# Mutating a nanobody against an EthD domain-containing protein

Target, a bacterial EthD domain-containing protein: MFKQICFFRKRPDMTMDEFMDYYENQHSQLAKKASLKPAIPNATRYVRRYLKPETNPVTGQVIDPGYDCLMEIWWNSREDFENSQRIISNPERLPFVKEDEKNLFASHDNPVVSVIEEYDSPMGPNGEKTHIDLRYGD

Starting nanobody, numbered sequentially along the chain: EVQLVESGGGLVQAGESLRLSCAASGSTFDIFAMGWYRQPPGKQREGVAAIYRTGYLRYAESVKGRFAISKANAKNTVYLQMNSLRPEDTAVYYCKVMKDYKVYWGQGTQVTVSS

In silico complex, binder last:
């Protein structure tokens, strides 16, 4: 499993509602509108998480993390990701996506990371589990 | 700087139509988006419709199929055609222009829909 995470700040002249609407209905649909297939080659998940700063319950403070959206793309392997990047880097695709980023993001050079390690502790569908299973070293 | 002049509001009966206009003047090169917000009595301002320079159109769910936004590029003027008006559409309607990461608002025009 290979997961990439990107961090975006919306244009300052957009509200969060305008940003979400544009991202979901226009930006995320560019490949389909241009008849380009597949939209994200080999991807198994494409997730957009829109963020709201919250009060820290210990300090009572609200700290702006500097980002309005956290976006994830999942592939079954690094090889699937690398093949996807070769296809997306095609001159017929890349300028098209980069051009539209100006219409919703404050910057075109946004932070990108990959997940190097992930530990999951299911707590039950109703939060009924009372313990966190030991996962490290498994 | 961008100046906005709104027109076309008024009092109408339910089921009737109105057309709002908003003309932008001043530094109007490369306007990113133009659109309409409304503030119903006692409520917060809410988005109604927008047209982006990309051609993308946005509508509030409550107005889809009844309202149509359009733009006359040569005049930097956006229009809102409001058909099948309902008493719930009663509000002050504000033009919004987005340019150079700045937002410009019109002074508002009253729309009143009587039953």
């Amino acid at each position: 499993m290979f997961k990439q995470i990107c961090f975006f700040r919306k244009r300052p002249d957009m509200t969060m509602d305008e940003f979400m609407d544009y991202y979901e209905n226009q930006h995320s649909q560019l490949a389909k509108k241009a008849s380009l297939k597949p939209a994200i080659p080999n991807a198994t998940r494409y997730v957009r998480r829109y963020l709201k700063p919250e009060t820290n319950p210990v300090t009572g403070q609200v700290i702006d993390p500097g980002y309005d959206c956290l976006m994830e793309i999942w592939w079954n392997s690094r090889e699937d990701f690398e093949n996807s990047q070769r296809i997306i880097s095609n001159p017929e695709r890349l300028p098209f996506v980069k051009e539209d980023e100006k219409n919703l993001f404050a910057s075109h050079d946004n932070p990108v990371v990959s997940v190097i390690e992930e530990y999951d502790s299911p707590m039950g569908p109703n939060g009924e589990k009372t313990h966190i299973d030991l996962r490290y070293g498994d | 700087e961008v100046q906005l002049v709104e027109s076309g509001g008024g009092l109408v009966q339910a089921g009737e139509s109105l057309r709002l206009s908003c003309a932008a003047s001043g530094s109007t090169f490369d306007i990113f988006a133009m659109g309409w917000y409304r503030q119903p009595p006692g409520k917060q301002r809410e988005g109604v419709a927008a047209i982006y320079r990309t051609g993308y159109l946005r509508y509030a769910e409550s107005v889809k199929g009844r309202f149509a936004i359009s733009k006359a590029n040569a005049k930097n003027t956006v229009y809102l055609q409001m058909n099948s008006l309902r008493p719930e559409d009663t509000a002050v309607y504000y033009c919004k222009v987005m340019k150079d990461y700045k937002v410009y608002w019109g002074q508002g025009t009253q729309v009143t829909v009587s039953s």

All structures and changes in binding are computed, and none has been checked by experiment.

## CDR2 and the neighbouring loops

The first mutant combines Phe32→Ser, Arg53→Tyr and Tyr56→Ile, for a large predicted loss. It cannot be placed reliably on the target, so only the old contacts are known. Phe32 in CDR1 lies against the target's Arg11, Met14 and Asn103. In CDR2, Arg53 hydrogen-bonds to that same Asn103, and Tyr56 to the target's Asp21 and Asn25.

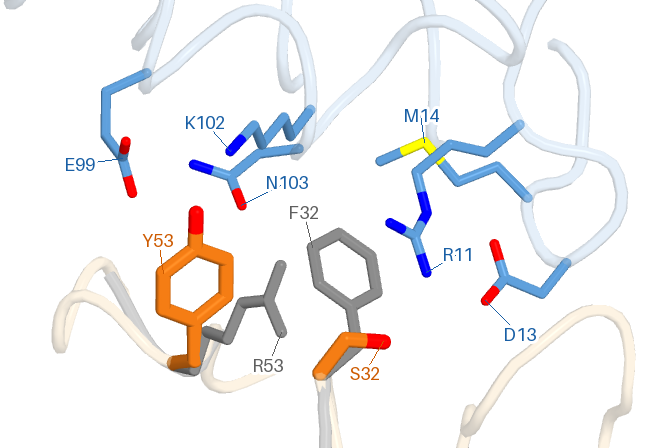
Phe32→Ser and Arg53→Tyr on the earlier pose near target Arg11, Met14 and Asn103, with old side chains gray, new ones orange and target residues blue. Throughout, dashed lines are the polar contacts of just the one model drawn; some don't hold up in repeat predictions, and the text doesn't count them.

Arg53→Tyr, Tyr56→Phe and Arg58→Leu also bring a large predicted loss, with no dependable placement. Phenylalanine lacks Tyr56's hydrogen-bonding hydroxyl, and leucine cannot keep Arg58's salt bridge to the target's Asp21. Stripping polar groups from beside this acidic helix may be costly.

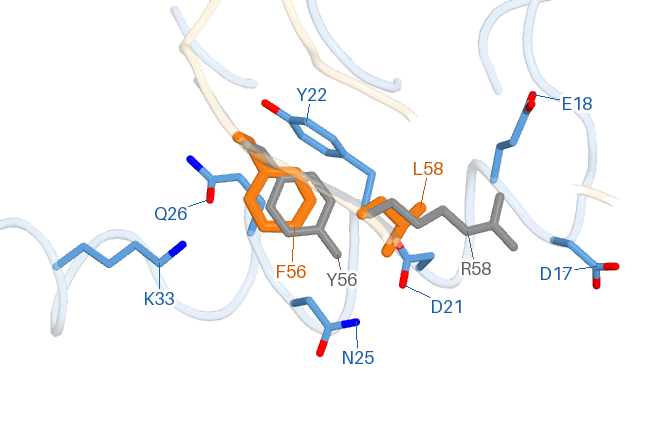
Tyr56→Phe and Arg58→Leu on the earlier pose, near target Glu18, Asp21 and Asn25.

With Tyr56→Ile, Arg58→Asp and Tyr101→Arg, the predicted loss is again large and the pose uncertain. Aspartate would put a negative charge where Arg58 meets the target's Asp17, Glu18 and Asp21, suggesting repulsion. Tyr101's backbone hydrogen bond to the target's Asp13 may also be disturbed.

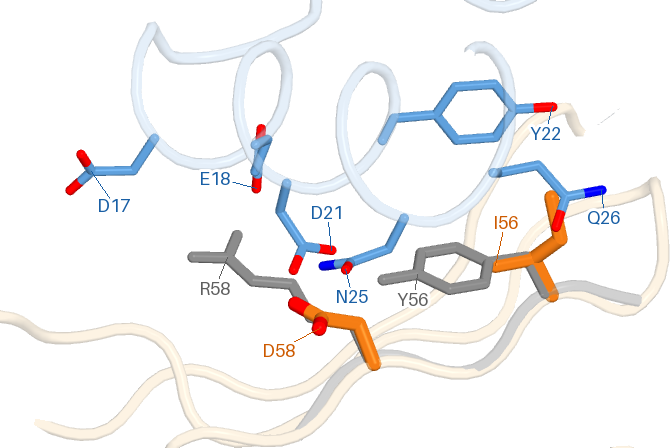
Tyr56→Ile and Arg58→Asp on the earlier pose, near target Asp17, Glu18, Asp21 and Tyr22.

Thr54→Arg, Tyr101→Arg and Val103→Ala give a large predicted loss. Before mutation, Thr54 touches the target's Asn103, while in CDR3 Tyr101 rests on the target's Arg11 and Pro12, and Val103 on its Asp13. Arginine may be too long for position 54, but no trustworthy pose is available to show this.

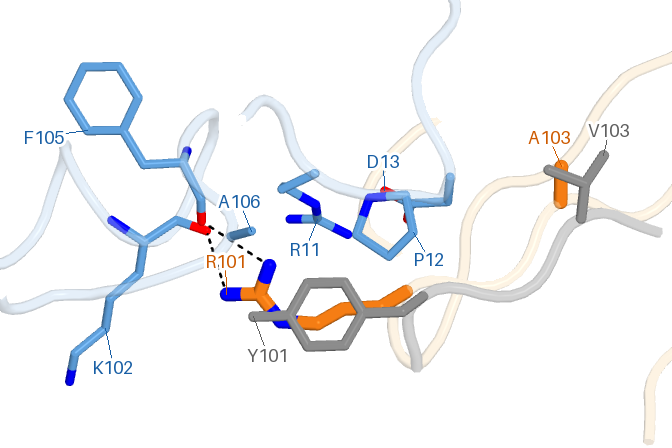
Tyr101→Arg and Val103→Ala near target Arg11, Pro12 and Asp13.

A large predicted loss follows Tyr52→Phe, Arg53→Lys and Lys102→Tyr. Phenylalanine keeps the ring that meets the target's Met14 and Tyr22, lysine keeps the charge at 53, and the binder's Lys102 only grazes the target's Asp13. The old contacts do not explain why the pose becomes unreliable.

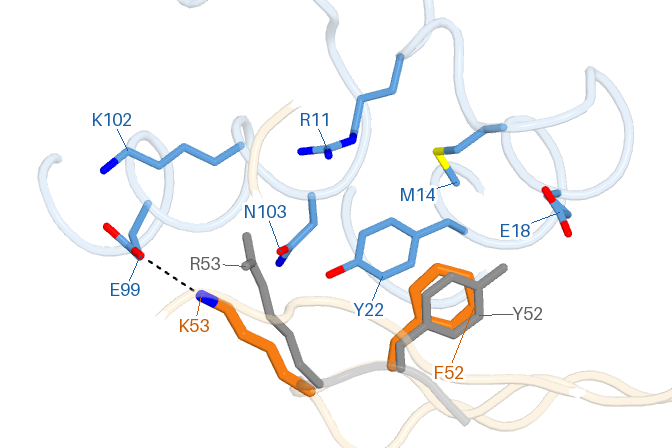
Tyr52→Phe and Arg53→Lys near target Arg11, Met14, Tyr22 and Asn103.

## CDR1 and CDR3 at the target's Arg11 loop

Phe32→Asp alone produces a large predicted loss and leaves the placement unresolved. Although the target's Arg11 could pair with an acid, the position seems to need the broad nonpolar ring that also covers the target's Met14 and Asn103. The starting design remains the best design so far.

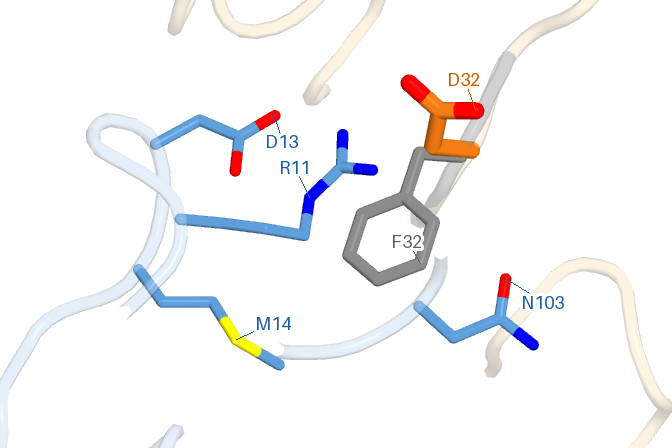
Phe32→Asp on the earlier pose, near target Arg11, Met14 and Asn103.

Arg58→Thr, Tyr101→Arg and Lys102→Glu yield a predicted gain. Thr58 hydrogen-bonds to the target's Asp21 in place of the salt bridge, and the unchanged Thr54 acquires a hydrogen bond to the target's Tyr22. Arg101 keeps contact with the target's Pro12, despite sitting near the like charge of its Arg11. Glu102, like the lysine before it, hardly reaches the target's Asp13.

No single mutation can take the credit, although Arg101, present in two earlier losses, is evidently tolerated in this combination. All three are carried forward in the best design so far.

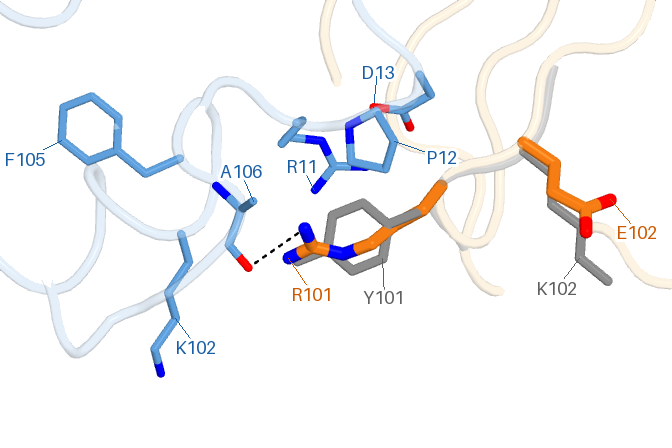
Tyr101→Arg and Lys102→Glu near target Arg11, Pro12 and Asp13.

## CDR2 against the target's helices, with flanking positions

Thr54→Val, Thr58→Arg and Glu102→Arg result in a predicted loss. Valine resembles threonine in size but has no hydroxyl, so it touches the target's Tyr22 without hydrogen-bonding to it, and contact with the target's Asn103 goes. Arg102 remains peripheral. Arg58 restores the salt bridge to the target's Asp21, which apparently cannot offset the other changes.

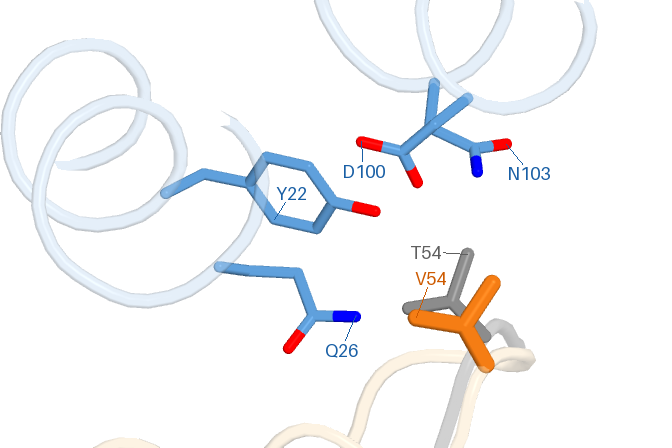
Thr54→Val near target Tyr22, Gln26 and Asn103.

For Phe32→Tyr, Arg101→Ile and Val103→Leu, the result is a large predicted loss without a credible pose. The mutant adds a hydroxyl to the ring beside the target's Met14, shortens the side chain over its Pro12 and adds bulk beside its Asp13. Any of these could upset the fit along this loop.

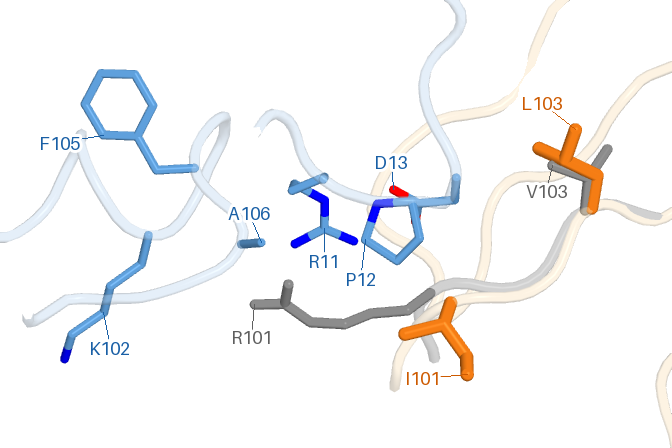
Arg101→Ile and Val103→Leu on the earlier pose, near target Arg11, Pro12 and Asp13.

Tyr52→Ser by itself causes a large predicted loss, and the model cannot settle on a placement. Serine retains a hydroxyl but is far too short to replace the ring against the target's Met14 and Tyr22, so it probably leaves a gap.

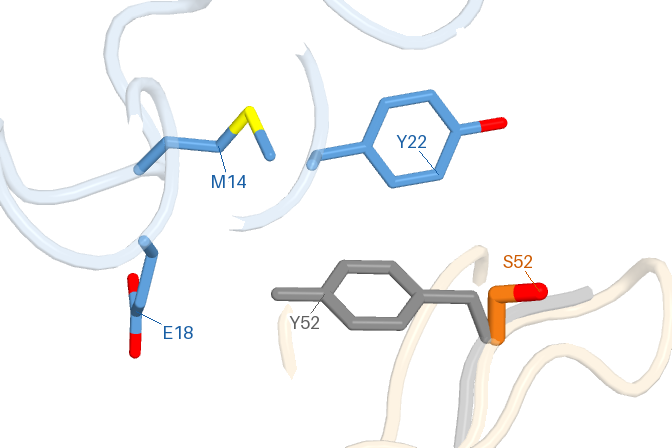
Tyr52→Ser on the earlier pose, near target Met14, Glu18 and Tyr22.

The aromatic swaps Phe32→Trp, Tyr52→Phe and Tyr56→Phe add up to a large predicted loss, again with an uncertain pose. Tryptophan may crowd the site by the target's Met14, and Phe56 cannot hydrogen-bond to its Asp21. Keeping a ring at each position is not enough.

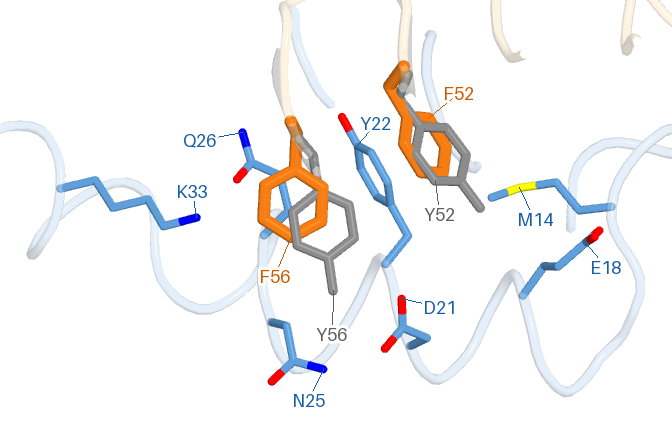
Tyr56→Phe and Tyr52→Phe on the earlier pose, near target Met14, Asp21 and Tyr22.

Tyr52→Met, made alone, is a large predicted loss with no reliable placement. Methionine is hydrophobic and fairly long, but flexible. Taken with the serine result, this suggests that the target's Met14 and Tyr22 suit tyrosine's flat, rigid shape, possibly together with its hydroxyl.

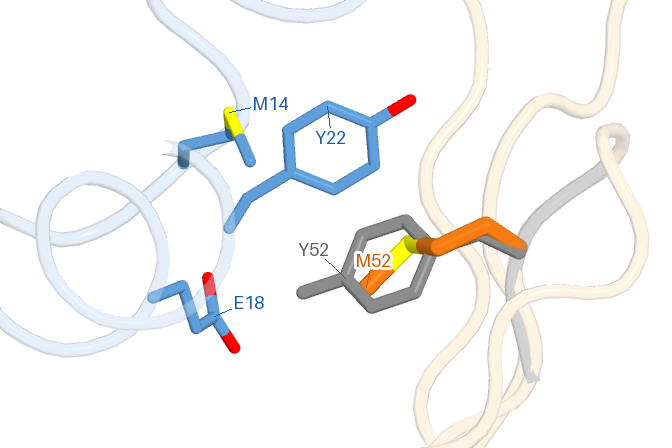
Tyr52→Met on the earlier pose, near target Met14, Glu18 and Tyr22.

Tyr56→Asn, Thr58→His and Val103→Ile lead to a large predicted loss and a doubtful pose. Asparagine and histidine could in principle preserve hydrogen bonding to the target's Asp21. However, asparagine is unlikely to cover the helical surface that Tyr56 spans, from the target's Asp21 and Tyr22 to its Asn25 and Gln26.

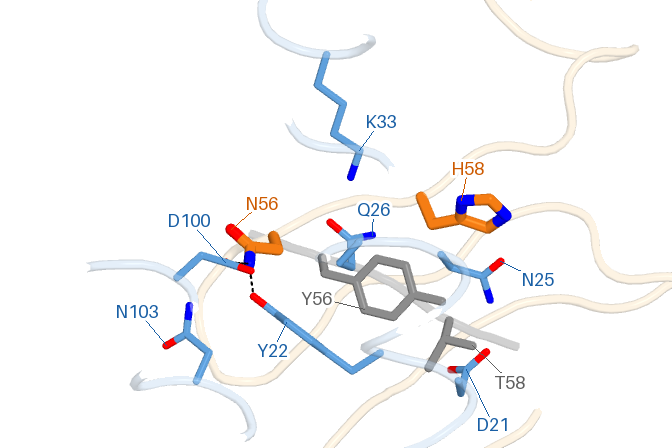
Tyr56→Asn and Thr58→His near target Asp21, Tyr22, Asn25 and Gln26.

## CDR3 and nearby positions around the target's Pro12 and Asp13

Phe32→Leu, Arg53→Asn and Arg101→Tyr come out as a large predicted loss, with the placement unresolved. Removing both arginines should ease repulsion from the target's Arg11, yet any such benefit is outweighed. Loss of the Phe32 ring is one possible cause.

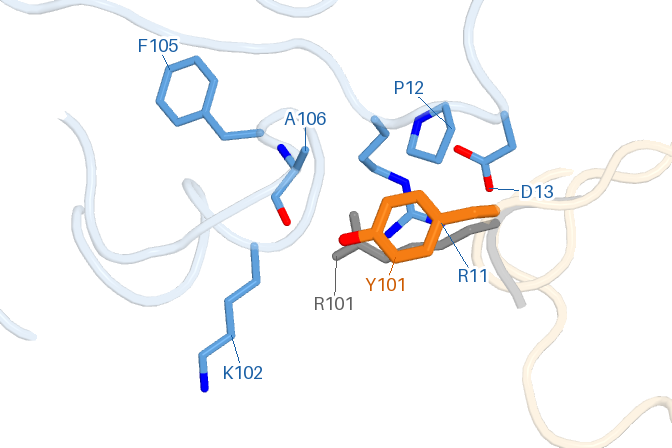
Arg101→Tyr on the earlier pose, near target Arg11, Pro12 and Phe105.

Another large predicted loss comes from Tyr56→Asn, Lys96→Arg and Met98→Tyr. Lys96 forms a salt bridge with the target's Glu18, and Met98 lies against its Asp13 and Glu18. Bulkier replacements may not fit, but the pose is unreliable and the missing Tyr56 ring could be explanation enough.

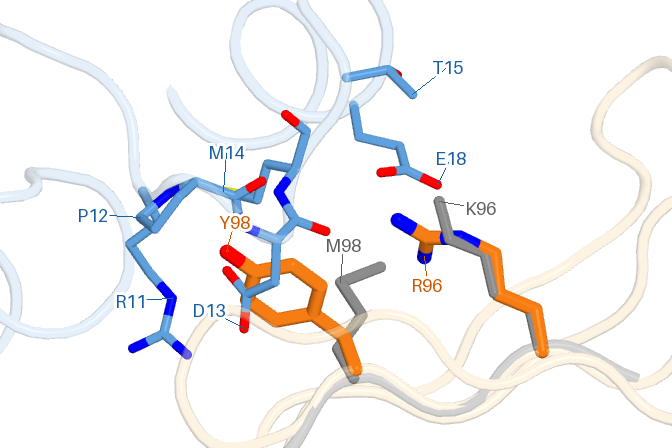
Met98→Tyr and Lys96→Arg on the earlier pose, near target Asp13, Met14 and Glu18.

Val103→Ala on its own gives a predicted gain. Alanine only brushes the target's Asp13, where valine pressed against it, and the binder's Lys96 gains a hydrogen bond to that residue's backbone. The smaller side chain may let CDR3 settle more favorably. This mutation appeared in an earlier loss, so its companions or background probably mattered there. It is kept in the best design so far.

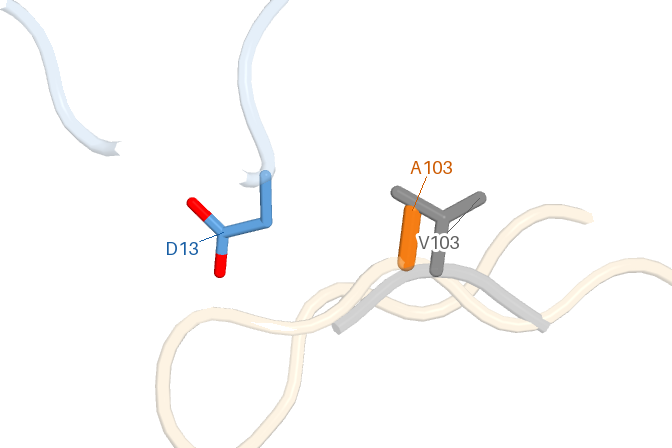
Val103→Ala beside target Asp13.

Tyr52→Ser, Thr54→Pro and Arg101→Val bring a large predicted loss and no dependable pose. The Tyr52 ring disappears, and proline cannot supply Thr54's hydrogen bond to the target's Tyr22. Valine also gives up the hydrogen bonds that Arg101 now makes to the backbone of the target's Lys102 and Phe105.

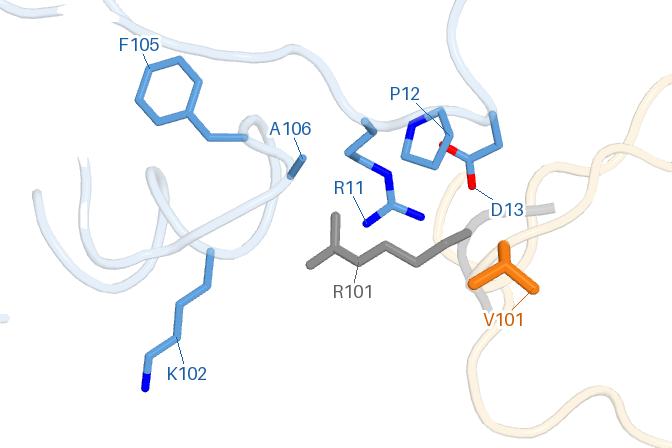
Arg101→Val on the earlier pose, near target Pro12, Lys102 and Phe105.

## The whole interface

The best design overall carries Arg58→Thr, Tyr101→Arg, Lys102→Glu and Val103→Ala. It shows a large predicted gain over the start, and its interface is modelled with confidence.

Final nanobody: EVQLVESGGGLVQAGESLRLSCAASGSTFDIFAMGWYRQPPGKQREGVAAIYRTGYLTYAESVKGRFAISKANAKNTVYLQMNSLRPEDTAVYYCKVMKDREAYWGQGTQVTVSS

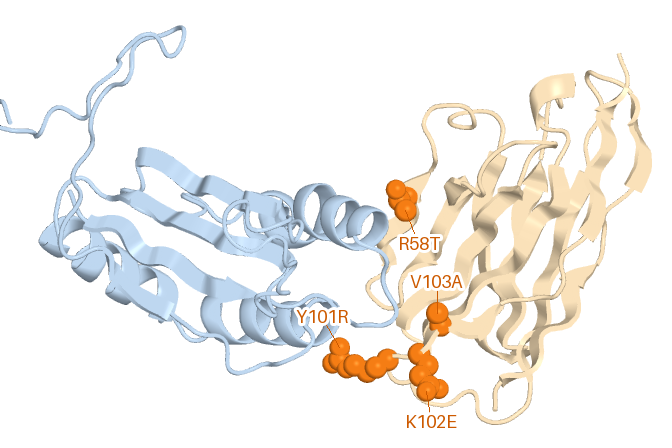
The final complex, with the target pale blue, the binder pale orange and the side chains that differ from the start as orange spheres.

The predictions favor keeping the binder's aromatic contacts: Phe32 against the target's Arg11, Met14 and Asn103, Tyr52 against its Met14 and Tyr22, and Tyr56 along its Asp21 to Gln26 stretch. Single mutations support the first two, whereas Tyr56 changes only in combinations.

Around these rings, the favored design offers polar partners. Thr54 hydrogen-bonds to the target's Tyr22, Tyr56 and Thr58 to its Asp21, and Arg53 to its Asn103. The target's Glu18 takes a salt bridge from Lys96 and a hydrogen bond from framework Tyr37. In CDR3, the predictions favor a small side chain at 103 and accommodate Met98 against the target's Asp13 and Met14, with Arg101 reaching the target's backbone despite the nearby positive charge.

The predictions argue against removing the rings at 32 and 52 and, less directly, against losing the hydroxyls at 54 and 56, placing an acid at 58 or adding bulk at 103.